# Substitutions in a minibinder against a CHRD domain-containing protein

The target is a CHRD domain-containing protein from the Terrabacteria group.

Target sequence: MSARARRTVAGLTAAALLTLTLAPGAAAGGRPFTTDLTGEAEVSATGVPNQGDLDGFGTAELTINPGLGQVCWSIEVSDVETITAAHIHVSPVISAGPVVVPLNPYASGCVDVDRELALAIIHDPSAYYVNVHNATYPAGALRGQLGR

Starting binder: DVDKEFEEFFKEYKKASEEERQELNQKQFEKLKKLAKEKGLSTEELIRLAMKYAKKYGVVFVIAYFMIMYVLNGKSPEDALELLRRLRR

A model of the two together, with the target as the first chain:
């Protein structure tokens, strides 16, 4: 009587829990973002657009995970000089803004961030952009907003 | 005194190189985050307000920081904009 009820409940709940933990692959990852990186998207500190490498291009893929307090990235670039730094900045598209997350090494990696910052980026990705810098464009060579 | 702080910032900003302006922006943002925390604003609320002011007044982000500092000191965003117009001449 009791043994039958325990086996039935344990079998069903164990199988359901295992499939639930495997099914949400997104539970191991954060919110994904992809953006194109262009020179015309770079903006000077005084609001002048088209300040980057106009012949260059790139892509950035990010995963932002508030639960882990983590940002991961992968950046590919072409037709730009050697990249010296990469960042997430906070600013509307019409402006330049401060660094909020250094992305070092630029090509790929993960970094710890405050949960508050990770949530802020997810809540309003249009306020954030990814960029890369080089010696010719120390203020930024290529840029892309994380949201529209 | 937020008027004096803004005047000193703009004086330095006006003559700064592009790289120096980026550093000044970074410093001002960190200062504003600290002030906002003391006043009970989260970083997310701060950024939302700065985005709102930048869009509403058509100003670069660092000017929106000063508009917030004005409001936190009992003034208006328009007070910051009026001073900025005088400084640009």
């Amino acid at each position: 009587m009791s043994a039958r009820a325990r086996r039935t409940v344990a079998g069903l709940t164990a199988a359901a829990l295992l499939t639930l933990t495997l099914a949400p692959g997104a539970a191991a990852g954060g919110r994904p973002f992809t953006t194109d990186l262009t020179g015309e998207a770079e903006v000077s500190a005084t609001g002048v657009p088209n300040q980057g490498d106009l012949d260059g291009f790139g892509t950035a893929e990010l995963t932002i995970n508030p639960g882990l307090g983590q940002v991961c990235w992968s950046i590919e670039v072409s037709d730009v000089e050697t990249i010296t730094a990469a960042h997430i900045h906070v600013s509307p598209v019409i402006s330049a803004g401060p660094v909020v997350v250094p992305l070092n090494p630029y090509a790929s990696g993960c970094v710890d961030v405050d949960r508050e910052l990770a949530l802020a980026i997810i809540h309003d990705p249009s306020a954030y952009y990814v960029n890369v810098h080089n010696a010719t464009y120390p203020a930024g060579a290529l840029r892309g907003q994380l949201g529209r | 005194d937020v008027d004096k702080e803004f005047e000193e910032f703009f004086k330095e900003y006006k003559k700064a190189s592009e790289e120096e302006r980026q550093e000044l922006n970074q410093k001002q943002f960190e200062k504003l985050k600290k002030l906002a925390k003391e006043k009970g604003l989260s970083t997310e609320e701060l950024i939302r307000l700065a985005m709102k002011y930048a869009k509403k007044y058509g100003v670069v982000f660092v000017i929106a920081y000063f508009m917030i500092m004005y409001v936190l000191n009992g003034k208006s965003p328009e007070d910051a904009l009026e001073l900025l117009r005088r400084l640009r001449r």

All structures and binding effects described here are computed, not measured.

## Y65M

Tyr65, on binder helix 4, rests against target Pro98. What happens when methionine replaces it?

Prediction: The substitution is predicted to be strongly beneficial, and this candidate becomes the current lead. Met65 makes no lasting target contact. Elsewhere, binder Ser42 gains a hydrogen bond to target Glu116, and binder Ile47 and Val60 meet target Tyr128 and Ser95, respectively. Binder Tyr13 loses its hydrogen bond to target Ala45. Removing the ring may let the binder settle differently.

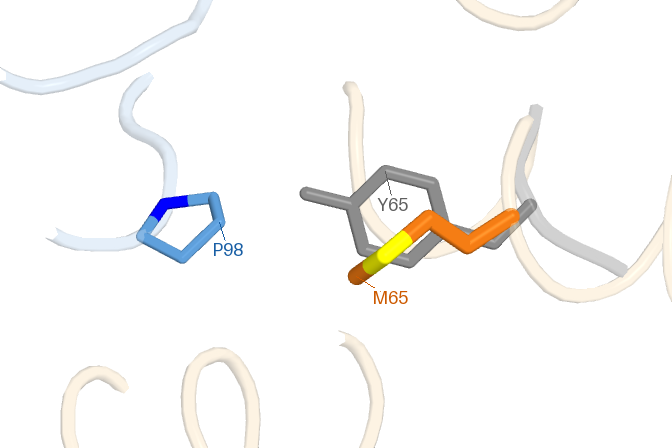
Y65M beside target Pro98, with the old side chain gray, the new one orange and the target blue. The close-ups each come from a single predicted structure, whose polar contacts are dashed; only those that persist from model to model count as bonds in the text.

## E18F

Glu18, on binder helix 2, touches target Ser44 and Ala45 and hydrogen-bonds to the Ala45 backbone. How does phenylalanine fare here?

Prediction: A strongly deleterious effect is expected. No reliable binding arrangement emerges, possibly because phenylalanine's side chain cannot hydrogen-bond to this target loop.

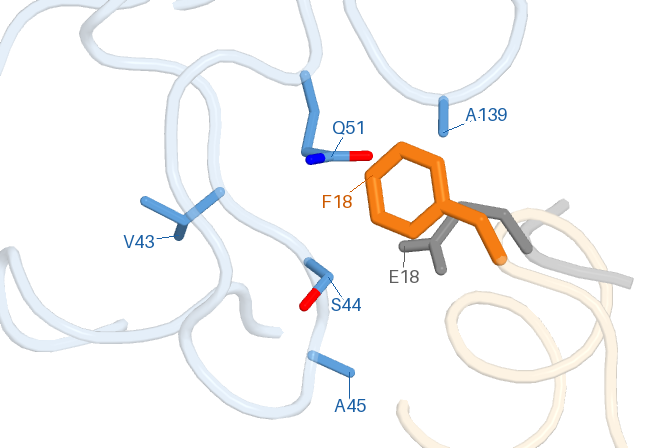
E18F with target Ser44, Ala45 and Ala139.

## I47K

Ile47, on binder helix 3, lies against target Val90 and Tyr128. What does lysine do in its place?

Prediction: Lysine is predicted to be strongly deleterious, leaving the binder's placement uncertain. Burying a charge against these largely nonpolar side chains is probably costly.

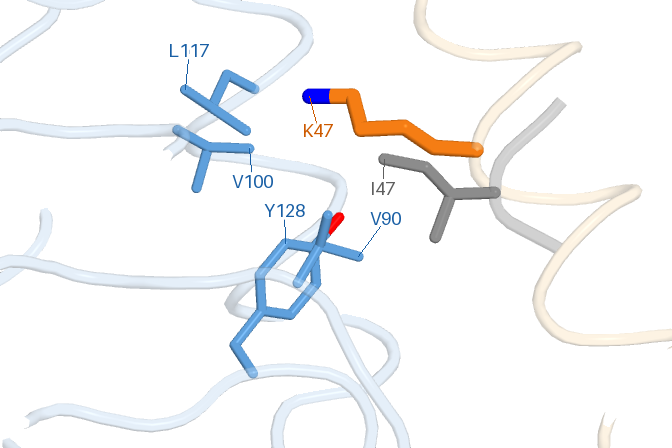
I47K with target Val90, Val100, Leu117 and Tyr128.

## R21I

Arg21, on binder helix 2, contacts target Ala45 and Thr46. What if it becomes isoleucine?

Prediction: This is predicted to be deleterious. Ile21 keeps only Ala45, perhaps being too short to span both target residues. Binder Tyr13 regains its hydrogen bond to Ala45, while binder Glu18 stops packing there.

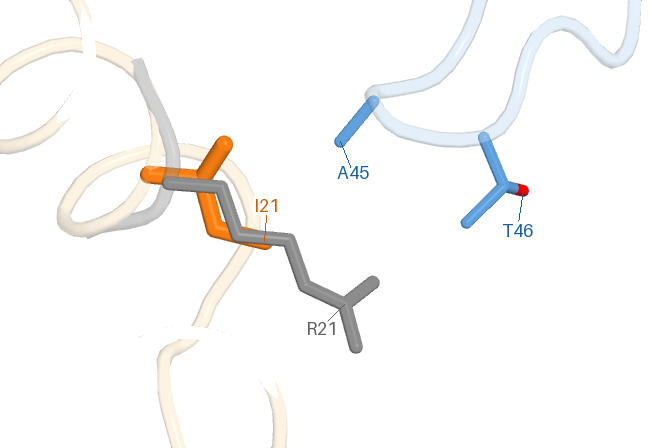
R21I beside target Ala45 and Thr46.

## E18Q+R21H+M51F

Binder Glu18 and Arg21 contact the target's Ser44–Thr46 loop, while Met51, on binder helix 3, meets target Ser91, Pro92 and Ala127. How do glutamine, histidine and phenylalanine fare together?

Prediction: The combination is expected to be strongly deleterious. With no dependable model of the complex, the loss cannot be traced to any one substitution.

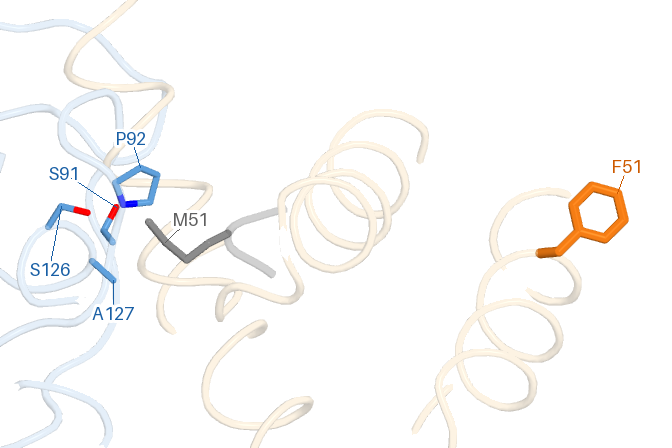
M51F overlaid on the earlier design's pose, near target Ser91, Pro92 and Ala127.

## F29D

Phe29, on binder helix 2, sits against target Pro98 and Val100. What is the effect of aspartate?

Prediction: The modelled effect is strongly deleterious, and no convincing bound position is found. A small, charged side chain probably covers this hydrophobic patch poorly.

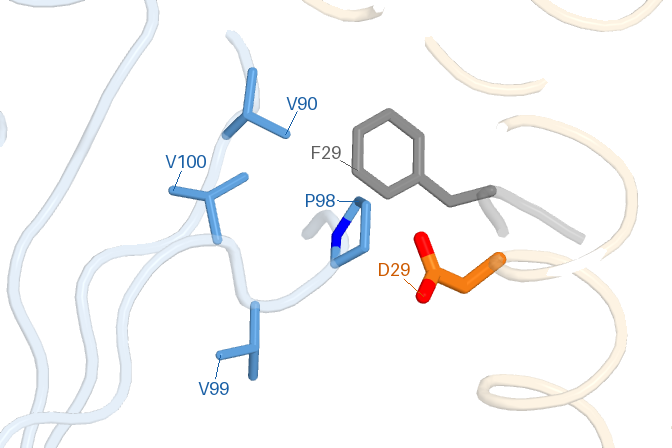
F29D overlaid on the earlier design's pose, near target Val90, Pro98 and Val100.

## Q26R

Gln26, on binder helix 2, touches target Pro98 and Val99 and hydrogen-bonds to the Val99 backbone. What changes with arginine?

Prediction: Arginine is predicted to be strongly deleterious. It only grazes Pro98, the hydrogen bond disappears, and binder Val60 loses target Thr46. Glutamine's amide likely has the reach and geometry that this backbone requires.

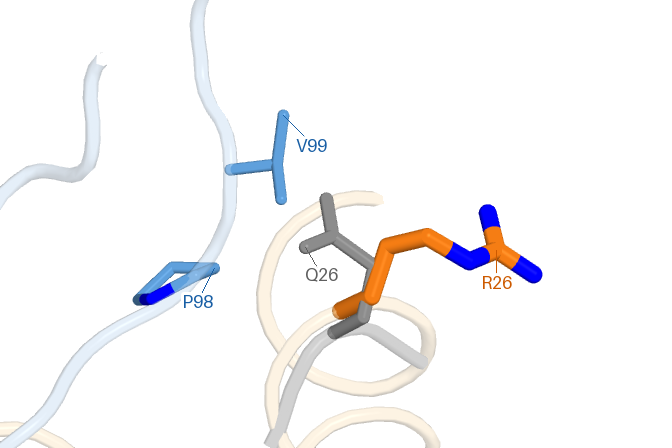
Q26R beside target Pro98 and Val99.

## Q22K

Gln22, on binder helix 2, lightly brushes target Val43, Ala45, Ala96, Gly97 and Ala139. How does lysine compare?

Prediction: The computed effect is strongly deleterious. Lys22 makes only faint contact with target His133, Pro138 and Ala139. These contacts do not explain so large a loss.

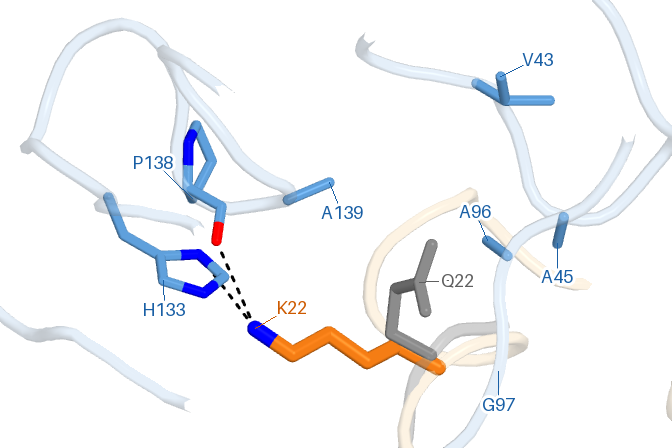
Q22K with target Ala96, His133, Pro138 and Ala139.

## Y13F

In the current lead, Tyr13 on binder helix 1 scarcely reaches target Ala45. What happens when phenylalanine replaces it, removing the hydroxyl?

Prediction: The substitution is predicted to be beneficial and joins Y65M in the current lead. Phe13 settles against target Ala45 and Thr46, perhaps because the ring no longer carries an unpaired polar group. The gain comes although binder Glu18 stops packing against Ala45 and binder Ser42 loses its hydrogen bond to target Glu116.

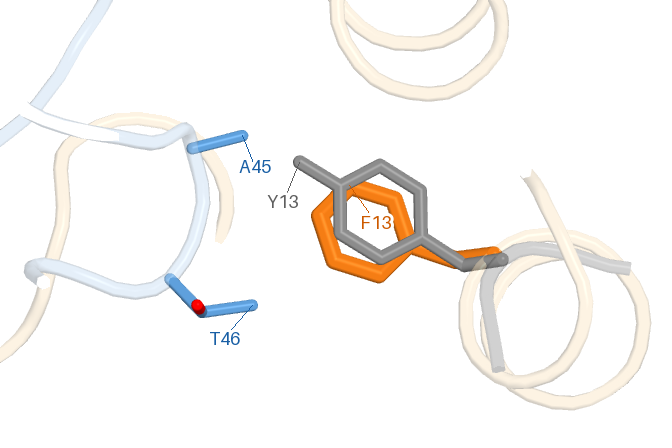
Y13F beside target Ala45 and Thr46.

## F29Y

Binder Phe29 now contacts target Val90, Pro98 and Val100. What does tyrosine's added hydroxyl do?

Prediction: It is predicted to be neutral, so the current lead keeps phenylalanine. Tyr29 has the same partners, suggesting that the ring is what matters. A new hydrogen bond from the binder's Thr43 backbone to target Glu116 brings no clear advantage.

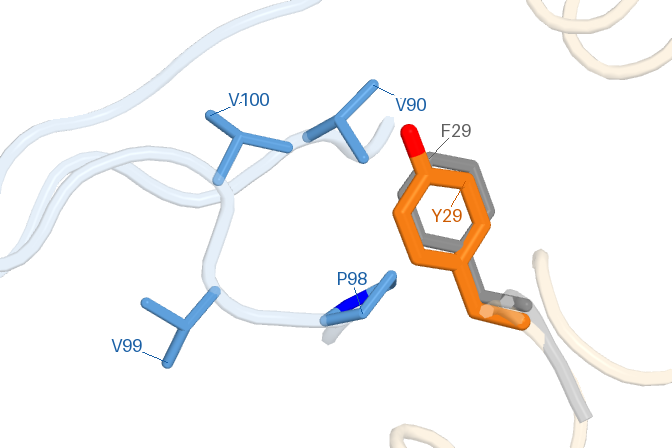
F29Y with target Val90, Pro98 and Val100.

## F13M+E18V+E44D

Binder Phe13 covers target Ala45 and Thr46. Binder Glu18 touches target Ser44 and Ala139 and hydrogen-bonds to the Ala45 backbone. Glu44, on binder helix 3, meets target Ala120 and hydrogen-bonds to His123. What follows from methionine, valine and aspartate, respectively?

Prediction: Together they are expected to be strongly deleterious. Met13 merely skims target Ala45 and Thr46, and Val18 hardly reaches target Gln51 and Ala139. Asp44 contacts target Glu116 and Ala120 without the His123 bond. Looser packing and lost hydrogen bonds may both contribute.

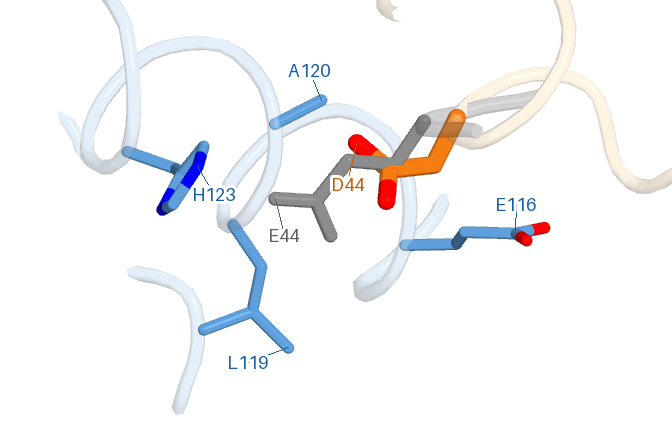
E44D with target Glu116, Ala120 and His123.

## E18Q+E19Q+Q26F

On binder helix 2, Glu18 and Gln26 hydrogen-bond to the target backbone, and Glu19 touches target Pro138. What if both glutamates become glutamine and Gln26 becomes phenylalanine?

Prediction: A strongly deleterious outcome is predicted, with no trustworthy bound structure. Phenylalanine's side chain cannot keep the bond to target Val99, a plausible cause that this candidate does not isolate.

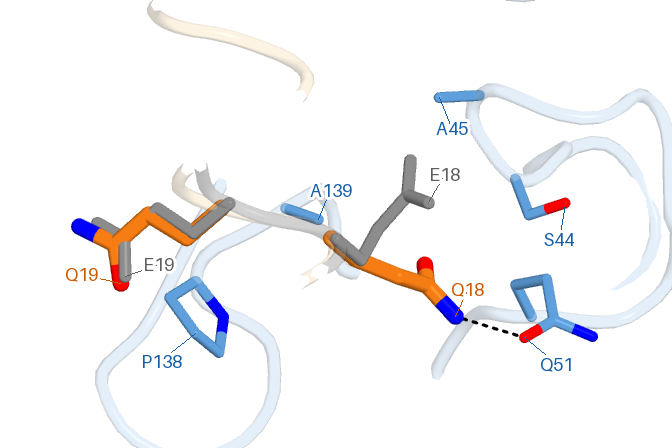
E18Q+E19Q with target Ser44, Ala45 and Pro138.

## F61Y

Phe61, on binder helix 4, nestles among target Val90, Ser91, Pro92 and Pro98, and its backbone hydrogen-bonds to target Ser95. How does tyrosine fare?

Prediction: Tyrosine is predicted to be strongly deleterious. Tyr61 loses only the Ser91 contact, and binder Glu18 regains packing against target Ala45, so the contacts explain little. Burying the hydroxyl may carry a penalty.

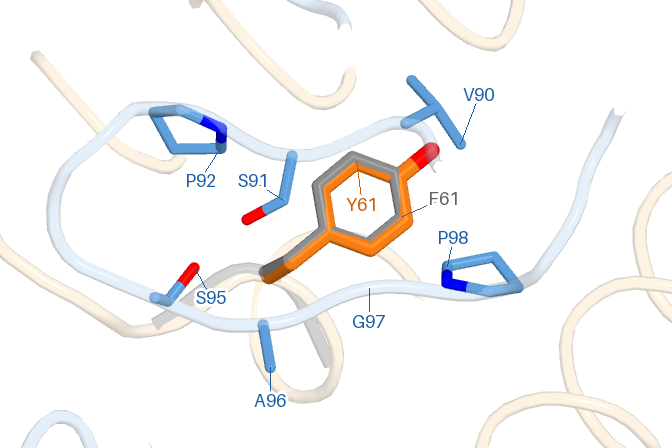
F61Y with target Val90, Ser91, Pro92 and Pro98.

## E18R

Binder Glu18 lies against target Ser44 and Ala139 and hydrogen-bonds to the Ala45 backbone. What does reversing its charge with arginine do?

Prediction: The reversal is expected to be strongly deleterious. Arg18 forms a salt bridge with target Glu42, hydrogen-bonds to the target's Gln51 backbone and touches Gln51 and Ala139. These interactions apparently cannot replace the hold on Ser44 and Ala45.

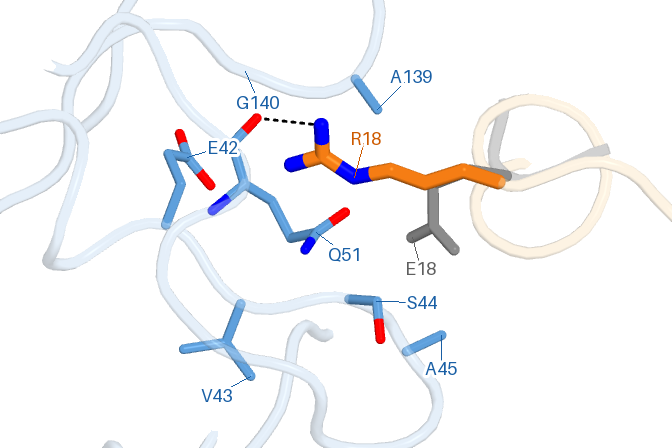
E18R with target Glu42, Ala45, Gln51 and Ala139.

## F13Y+E19N+F61I

Binder Phe13 meets target Ala45 and Thr46, binder Glu19 meets target Pro138, and binder Phe61 sits among target Val90, Ser91, Pro92 and Pro98. What happens with tyrosine, asparagine and isoleucine, respectively?

Prediction: The set is predicted to be strongly deleterious, and the binder cannot be placed with confidence. Undoing Y13F probably contributes, but the share of each substitution is unknown.

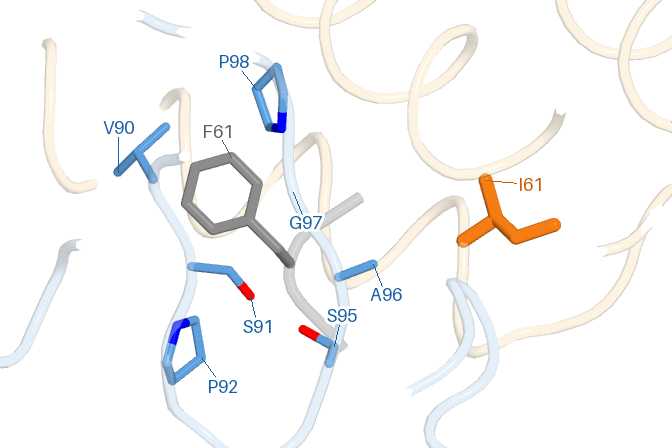
F61I overlaid on the earlier design's pose, near target Val90, Pro92 and Pro98.

## N25I+Q28E+M51I

On binder helix 2, Asn25 brushes target Ala45, Ala96 and Pro98, while Gln28 has no persistent target contact. Binder Met51 touches target Ser91, Pro92 and Ala127. How do isoleucine, glutamate and isoleucine compare?

Prediction: The combination is predicted to be beneficial, and all three enter the current lead. Ile25 rests on target Pro98, Ile51 meets target Val90, Ala127 and Tyr128, and Glu28 still lacks a steady partner. Better hydrophobic coverage may explain the gain, though no substitution can be credited alone.

Elsewhere, binder Lys55 gains a salt bridge to target Asp124, and binder Gln22 packs against target Ala96. Binder Glu44 trades target Ala120 and His123 for Glu116, and binder Ile47 loses target Val90.

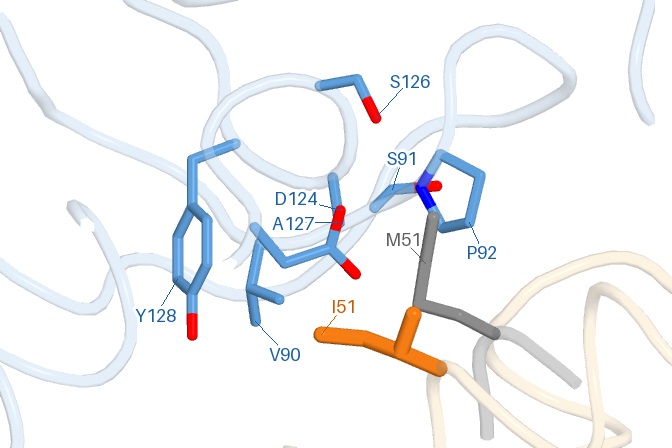
M51I with target Val90, Pro92, Ala127 and Tyr128.

## The resulting design

The best design carries Y13F+N25I+Q28E+M51I+Y65M. It is predicted to be far better than the starting binder, and its interface is modelled with confidence.

Final sequence: DVDKEFEEFFKEFKKASEEERQELIQKEFEKLKKLAKEKGLSTEELIRLAIKYAKKYGVVFVIAMFMIMYVLNGKSPEDALELLRRLRR

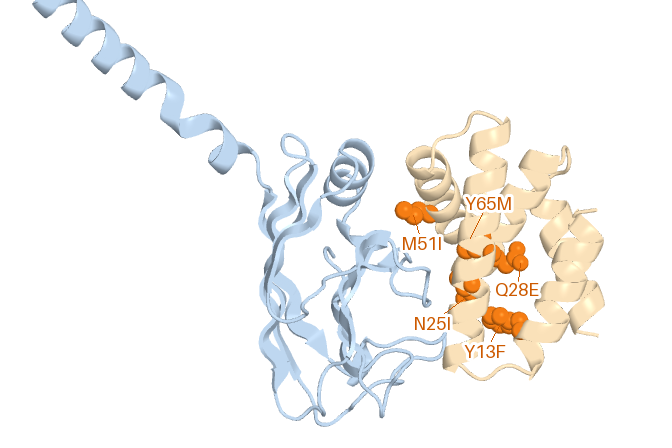
The final complex, with the target pale blue, the binder pale orange and the substituted side chains as orange spheres.

## What does this target want from a binder?

The predictions favor hydrophobic coverage of target Val90, Pro98, Val100 and Tyr128. On the binder, that means phenylalanine at 61, phenylalanine or tyrosine at 29, and isoleucine at 47. Isoleucines at 25 and 51 are favored as a set with Glu28. Phenylalanine at binder position 13 suits target Ala45 and Thr46, and methionine is preferred to tyrosine at binder position 65.

They also favor keeping binder Glu18 and Gln26, which hydrogen-bond to the backbone of target loops, along with binder Arg21 and Gln22. They disfavor aspartate at binder position 29, lysine at 22 or 47, arginine at 18 or 26, phenylalanine at 18, and a ring hydroxyl at 13 or 61.